The target is the endoribonuclease YbeY.

Target sequence: MKGADPDSFYSVSADVIIRDCEWFDVTGFEDGDIEQHIRGVLFLVLNYAGFLKHIHEVEVAVLLTDDGELEQLNHEFRHKNGPTNVLSFPSHEFSRDDFSSLPIQEDEKFFLGDVAISYQRISQESIEQTKTFKAHFTHILVHSFLHLLGYDHVEESDAEIMERVEISIMNSMGFKDPYLLEHVADTLQIKY

Starting minibinder: SNERAKKRARRYLSRAIKSPDFDLDEAYEKIRFFPFFYYGPDEREEMFRELEAIFLELLEEAR

A model of the two together, with the target as the first chain:
């Protein structure tokens, strides 16, 4: 079910930078739809987390790129090697249930953070997990935006909370539980 | 040049300088990060120098 567009009361936006042309031909998106999708996902995450009770004007930056740039970002700014599917760079350190430490006055939208996503990792992972590209991409967006809000999965109890929130948000958009095991389905006779 | 990276950097740096947890090395990592995020390889170094100039200006004003 789609509700009314909340943009007239809340100002939620995503600054989307596309640096891999494969993002223009993603199945399930038409021209310009991917930015609207990202913004819609951001709104749902902020609403479910209770962030919008505190801040009504929010912005993120999302870089849609490739394995090479993600690997370089991971190396340069996380001091880790190898490609990854997504990197999140929070602008503020939250605890997931405590948004009271927000800056006081700002004439502009609150900048929540930056997210960088690899087309190739999303594409490969969606095939491996028997998901549409859109479903997996949406889950990665939800996951990364929750990280910007201070959710983590270092401890098992924290991971369980984060996963339940991810499932709830994904279900509200009409997607299946992203944590279902599909790698050993009845189609195992299909060989790679 | 793209003004978004400079606007973003100024907002971050203004708040970071006032924080009791201010860390100079961390601020420099961020001004290296912003050009990387908004620009291709050919423009990143020049934009970093522009952001560094903004940072030094803000530090002087906070003195």
């Amino acid at each position: 079910m789609k509700g009314a567009d909340p943009d007239s009361f809340y100002s939620v936006s995503a600054d989307v930078i596309i640096r891999d042309c494969e993002w223009f031909d993603v199945t399930g998106f038409e021209d310009g739809d991917i930015e609207q999708h990202i913004r819609g996902v951001l709104f749902l995450v902020l609403n479910y987390a209770g962030f919008l009770k505190h801040i009504h004007e929010v912005e993120v930056a999302v870089l849609l790129t490739d394995d090479g740039e993600l690997e370089q970002l991971n190396h340069e700014f996380r001091h880790k090697n190898g490609p990854t599917n997504v990197l999140s760079f929070p602008s503020h350190e939250f605890s997931r249930d405590d948004f009271s430490s927000l800056p006081i006055q700002e004439d502009e939208k609150f900048f929540l953070g930056d997210v960088a996503i690899s087309y190739q990792r999303i594409s490969q992972e969606s095939i491996e997990q028997t998901k549409t590209f859109k479903a997996h991409f949406t889950h990665i967006l939800v996951h990364s935006f929750l990280h910007l809000l201070g959710y983590d999965h270092v401890e098992e109890s924290d991971a369980e909370i984060m996963e339940r929130v991810e499932i709830s948000i994904m279900n509200s958009m009409g997607f299946k539980d992203p944590y279902l095991l599909e790698h050993v389905a009845d189609t195992l006779q299909i060989k790679y | 040049s793209n003004e978004r990276a400079k606007k973003r950097a100024r907002r971050y740096l203004s708040r970071a300088i006032k924080s009791p947890d201010f860390d100079l090395d961390e601020a420099y990592e961020k001004i290296r990060f912003f050009p990387f995020f908004y620009y291709g390889p050919d423009e990143r170094e020049e934009m970093f120098r522009e952001l560094e100039a903004i940072f030094l200006e803000l530090l002087e004003e906070a003195r």

Every structure and every effect on binding described here is a computer prediction, not a measurement.

Q: What happens with F37M in the binder's second helix and Y39F in the loop that follows it?

A: The mutant is predicted to be beneficial and becomes the current lead. Binder F37 lies against target I17, A61, L63 and D114. Methionine gives up I17 but keeps the others, along with a backbone hydrogen bond to target R19. Binder residue 39 only grazes R19, with or without its hydroxyl. A flexible, greasy side chain may fit this largely hydrophobic patch better than a rigid ring, though either substitution could be responsible.

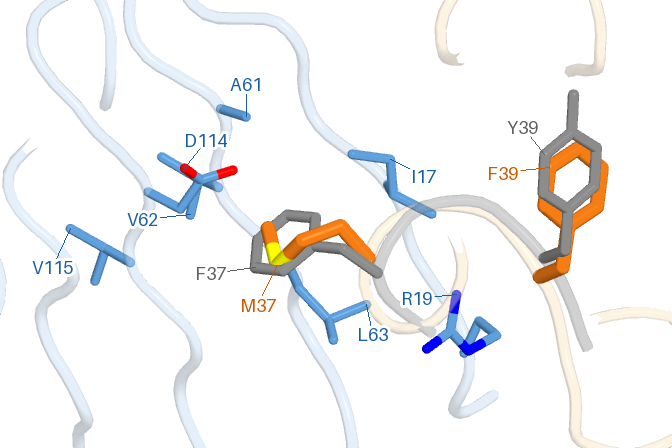
F37M and Y39F near target I17, R19, A61, L63 and D114, with old side chains in gray, new ones in orange and target residues in blue. In every panel, a dashed line is a polar contact in that particular model; a bond that most other predictions lack is treated as absent in the text.

Q: How do K7E and R8H, both in the binder's first helix, fare?

A: They are predicted to be deleterious, and the lead is unchanged. Binder R8 rests on target F111 and forms a salt bridge with D114. Histidine keeps F111 and picks up target D15 and E59, but loses the bridge. Binder K7 only brushes target E108, and glutamate makes no lasting contact. Both substitutions remove positive charge beside an acidic surface, a plausible cost that new contacts elsewhere do not repay.

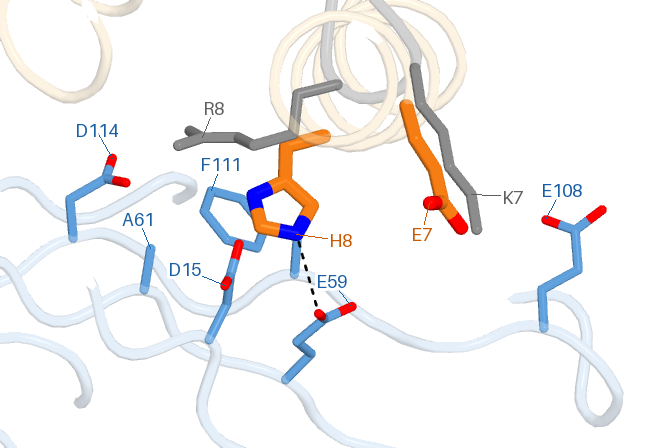
R8H and K7E with target D15, E59, E108, F111 and D114.

Q: What about F33S in the binder's second helix with R44L in its third?

A: This pair is predicted to be strongly deleterious and is dropped. In the lead, binder F33 sits against target L73, F77, F89 and D114, while binder R44 pairs with target E69, despite lying near the positive R19. The mutant has no reliable modelled placement, so its contacts cannot be read. Serine is probably too small and polar for the hydrophobic patch, and leucine cannot form a salt bridge.

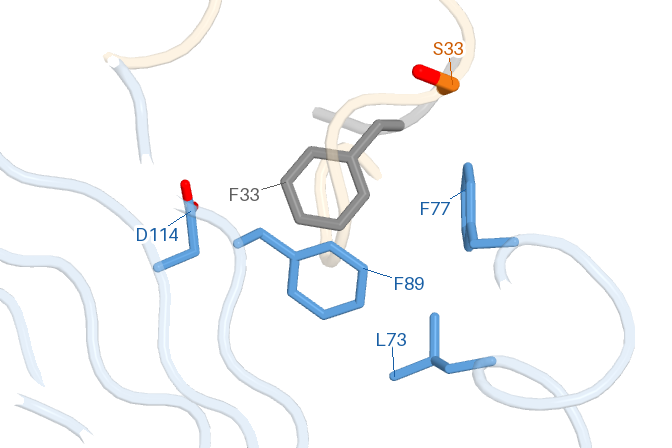
F33S with target L73, F77, F89 and D114.

Q: What comes of P35A in the binder's second helix and G40P in the adjoining loop?

A: The effect is predicted to be beneficial, and both are carried forward. Binder residue 35 makes no lasting target contact in either form, and the new P40 just grazes target R19. Elsewhere, binder R8 switches from target D114 to D15 and E59, binder R15 hydrogen-bonds to the backbone of target S91, and binder R32 loses its bridge to target E76. The gain may come from backbone shape, since alanine suits a helix better than proline, and proline stiffens a loop.

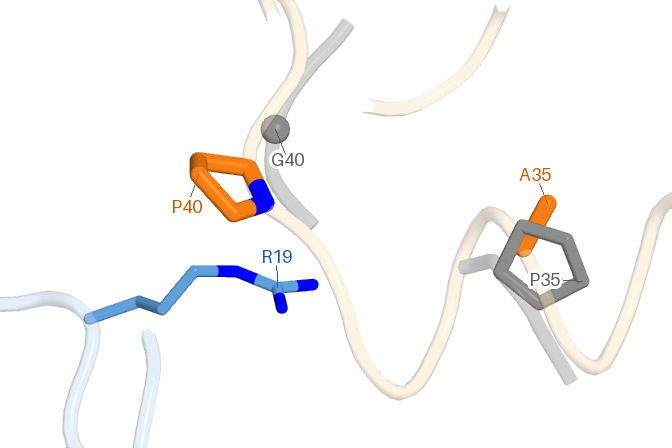
G40P and P35A with target R19.

Q: How does the binder respond to R15F in its first helix plus F36Y and M37N in its second?

A: The combination is predicted to be strongly deleterious, so the lead stands. Before the change, binder R15 contacts target S91 and H92, F36 nestles against target E69, Q72, L73 and F77, and M37 against target L63, L73 and D114. Afterward, the model cannot place the binder with confidence. Adding polar groups at two neighboring packing positions is a likely cause, though R15F may contribute.

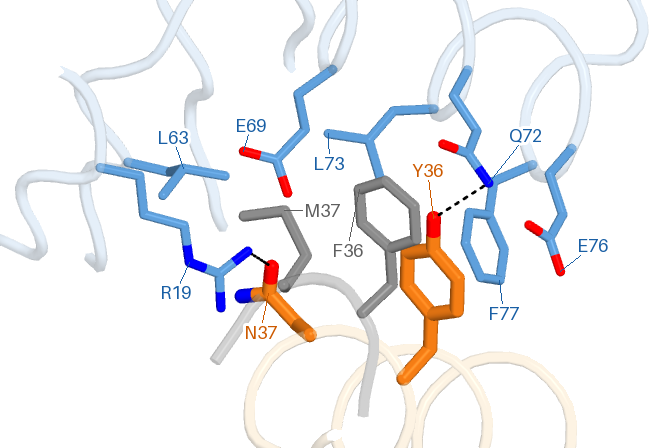
F36Y and M37N with target R19, L63, E69, Q72, L73 and F77.

Q: What if the same stretches of the binder take R15S and F36R?

A: A large deleterious effect is predicted, and neither is kept. Serine loses binder R15's contacts with target S91 and H92. Binder R36 keeps the backbone bond to target R19 and the contact with L73, hydrogen-bonds to Q72 and forms a salt bridge with E76, but no longer lies against E69 or F77. The new polar bonds may be poor compensation for a ring that covers this part of the target helix.

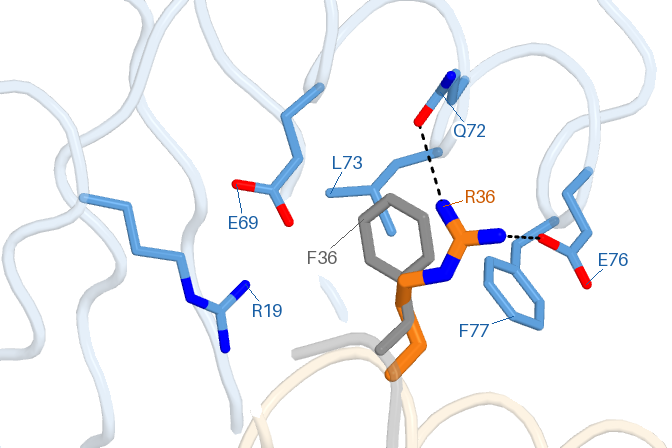
F36R with target R19, E69, Q72, L73, E76 and F77.

Q: What is the effect of F33L and F34I in the binder's second helix with D42E in its third?

A: The trio is predicted to be beneficial and gives a new lead. Binder L33 keeps target F77 and F89 while releasing L73 and D114. Binder residues 34 and 42 have no lasting target contacts before or after. Nearby, binder M37 regains target A61, Y38 gains a hydrogen bond to target D15, and R8 returns from target D15 and E59 to D114. The smaller leucine may let its neighbors settle, but its contribution is not isolated.

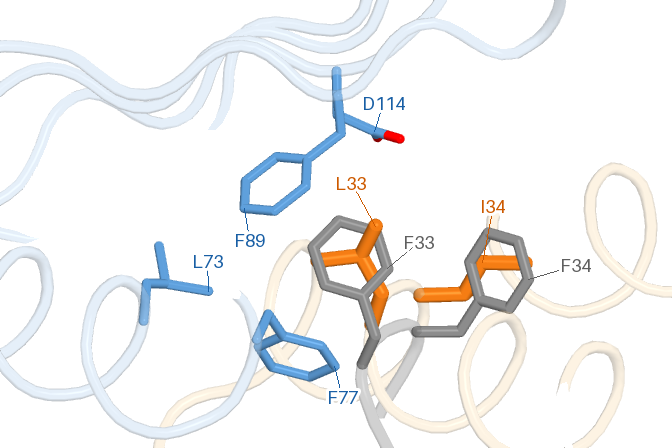
F33L and F34I with target L73, F77, F89 and D114.

Q: How do F36P and M37Q in the binder's second helix work with P40I in the loop?

A: They are predicted to be strongly deleterious and are discarded. In the lead, binder F36 covers target L63, E69, Q72, L73 and F77, and M37 meets target A61, L63 and D114. Both backbones bond to target R19, which binder P40 also rests on. No trustworthy binding arrangement emerges for the mutant. Proline removes a ring and may distort the helix, while glutamine brings a polar amide to a greasy site.

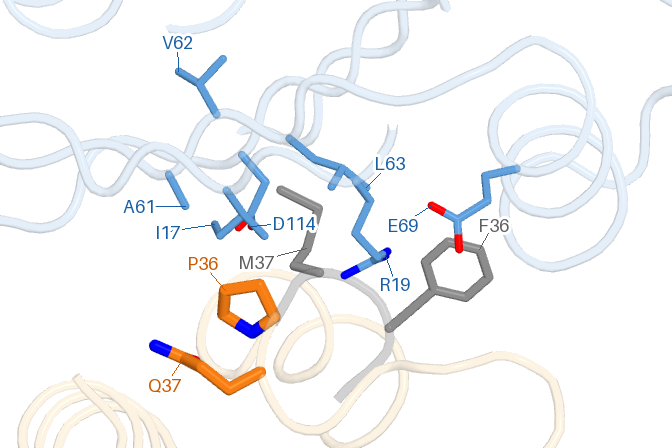
F36P and M37Q, overlaid on the lead's pose, with target I17, R19, A61, L63, E69 and D114.

Q: What do L33M and Y38F, both in the binder's second helix, do?

A: These are predicted to be strongly deleterious, and the lead holds. Binder M33 touches target F77 and F89 just as leucine does. Binder F38 keeps target I17 but loses tyrosine's hydrogen bond and packing with target D15, and binder M37 slips off target A61. The missing hydroxyl is the clearest suspect, although methionine may share the blame.

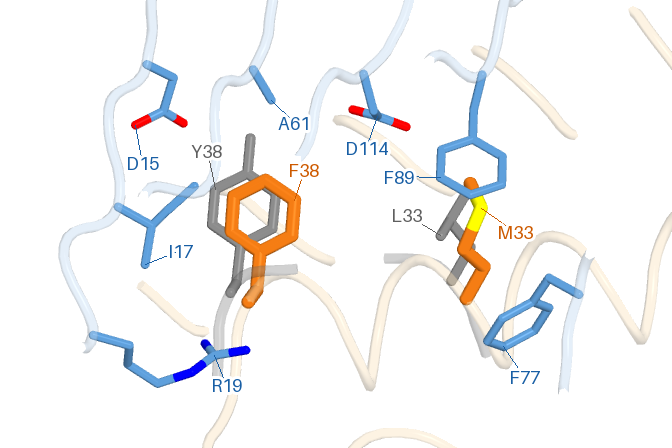
L33M and Y38F with target D15, I17, A61, F77 and F89.

Q: What happens with R11Q and R15V in the binder's first helix and F39L in the loop?

A: The result is predicted to be neutral, so the lead is retained. Binder Q11 loses arginine's salt bridges to target E59 and E108, and L39 loses a backbone bond to target R19. Binder R15 only skims target E106, whereas valine settles against target H92 and P103. Binder R8 also trades target D114 for D15 and E59. The gains and losses may cancel, or these contacts may matter little.

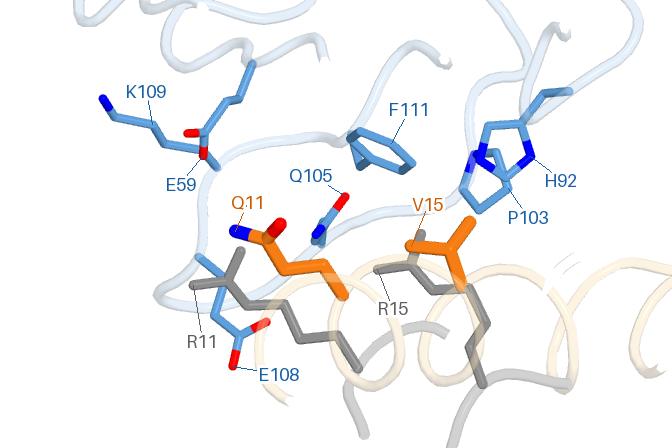
R11Q and R15V with target E59, H92, P103, E108, K109 and F111.

Q: How does R4N in the binder's first helix combine with L33Y in its second?

A: This mutant is predicted to be deleterious and is set aside. Binder N4 replaces arginine's salt bridge to target D15 with a hydrogen bond. Binder Y33 keeps target F77 and F89, reaches L73 and hydrogen-bonds to D114. Meanwhile, binder Y38 loses target D15, and M37 shifts from target A61 to L73. The bulkier ring may displace its neighbors, or the weakened hold on D15 may be the main cost.

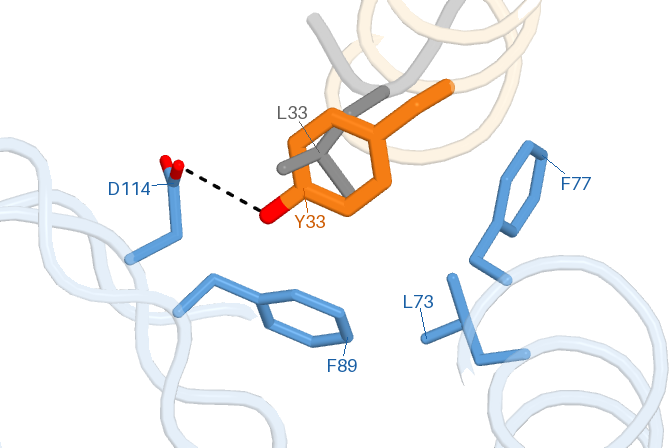
L33Y with target L73, F77, F89 and D114.

Q: What about P41E and L51Y in the binder's third helix?

A: The pair is predicted to be beneficial and becomes the current lead. Binder P41 grazes target E69, and its replacement grazes target Q72. Binder residue 51 makes no lasting target contact either way. The contacts do not explain the gain, which might arise within the binder's own fold.

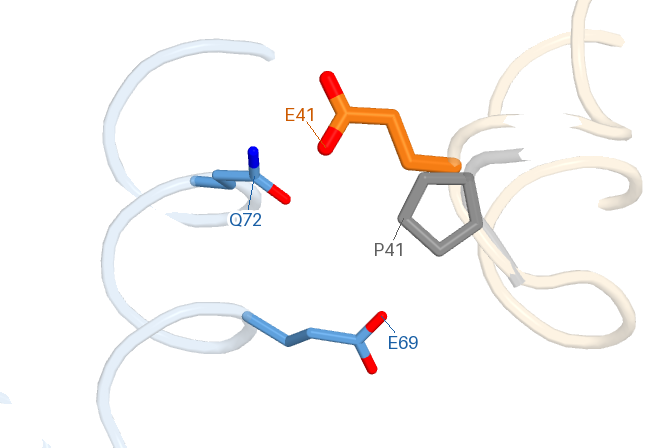
P41E with target E69 and Q72.

Q: What follows from S14T, Y28R and F55L, one in each binder helix?

A: They are predicted to be neutral and are not adopted. None of these positions holds a steady contact with the target before or after, which fits the lack of effect.

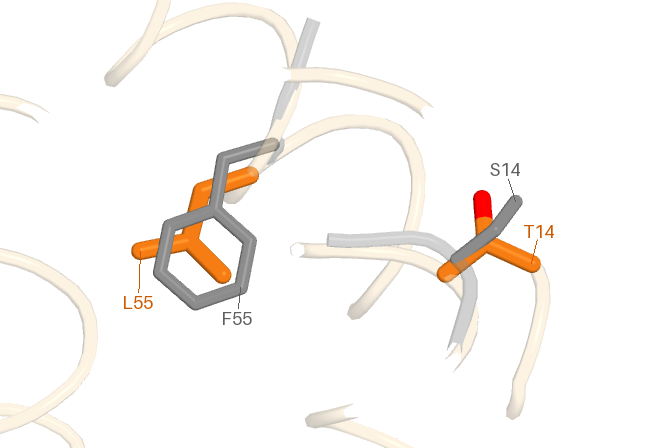
S14T and F55L, with no target residue close enough to draw.

Q: How do R8F and R15Y in the binder's first helix fare with R44W in its third?

A: The prediction is strongly deleterious, and the lead stays. Binder F8 lies against target D15, E59, A61 and F111 but cannot form arginine's bridge to D114. Binder residue 15, previously free of the target, now meets target P103, Q105 and F110. Binder W44 loses the bridge to target E69 and finds no replacement, while binder F36, M37 and Y38 each lose some packing. Extra aromatic contact apparently cannot offset these losses.

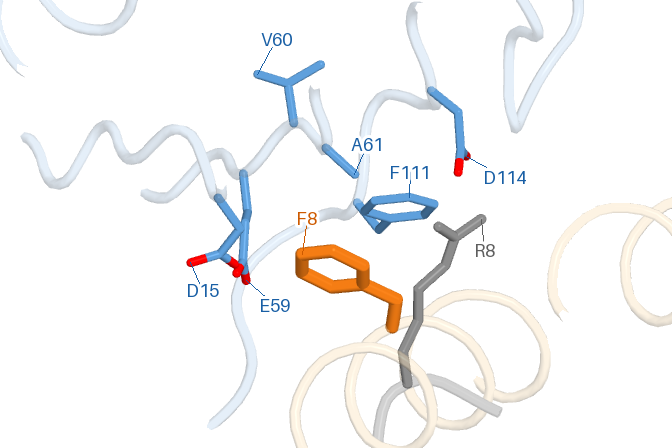
R8F with target D15, E59, A61, F111 and D114.

Q: What comes of R11K in the binder's first helix and E41A in its third?

A: The mutant is predicted to be neutral, leaving the lead in place. Binder R11 rests on target E108. Lysine does too, adding a salt bridge to it and a hydrogen bond to the backbone of target K109. Alanine at binder position 41 drops only a glancing contact with target Q72. Both sites seem tolerant.

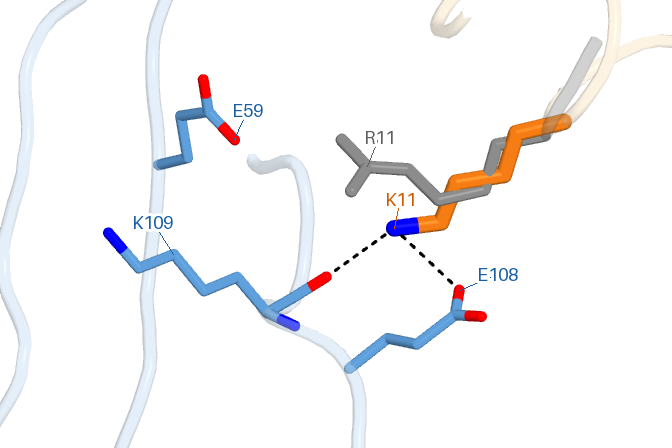
R11K with target E59, E108 and K109.

The best design overall is the lead that emerged with P41E and L51Y. It carries F33L, F34I, P35A, F37M, Y39F, G40P, P41E, D42E and L51Y, and is predicted to be far better than the start, with a confidently modelled interface.

Final sequence: SNERAKKRARRYLSRAIKSPDFDLDEAYEKIRLIAFMYFPEEEREEMFREYEAIFLELLEEAR

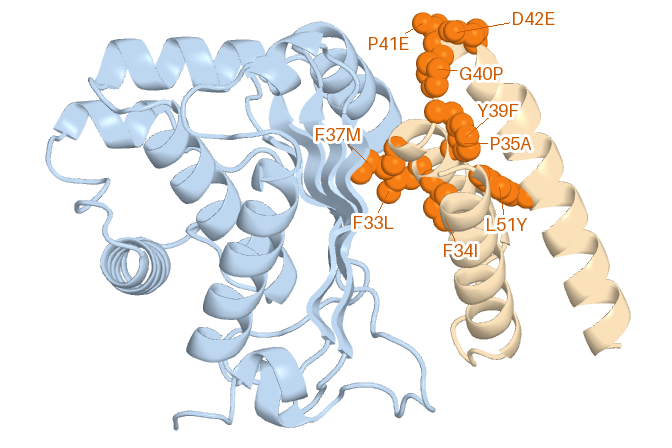
The final complex, with the target in pale blue, the binder in pale orange and side chains that differ from the start as orange spheres.

So what does YbeY want from a binder? Most substitutions come in groups, so preferences at single positions are inferences. The predictions favor a hydrophobic core on the binder's second helix: a compact L33 against target F77 and F89, an aromatic F36 against target L63 and the helix bearing L73, and a flexible M37 against target A61 and L63. Beside them, binder Y38 offers a ring to target I17 and a hydroxyl to D15. The backbones of binder residues 36, 37 and 39 bond to target R19, with P40 resting against it.

Around that core, the predictions favor positive charge, with binder R4 at target D15, R8 near target D114 and F111, and R44 at target E69. Binder position 11 and the noncontacting positions 14, 28 and 55 appear more forgiving. The changes to avoid are polar residues at binder positions 33, 36 and 37, proline at 36, removal of the Y38 hydroxyl, and replacement of the three bridging arginines, even when the substitute makes new contacts of its own.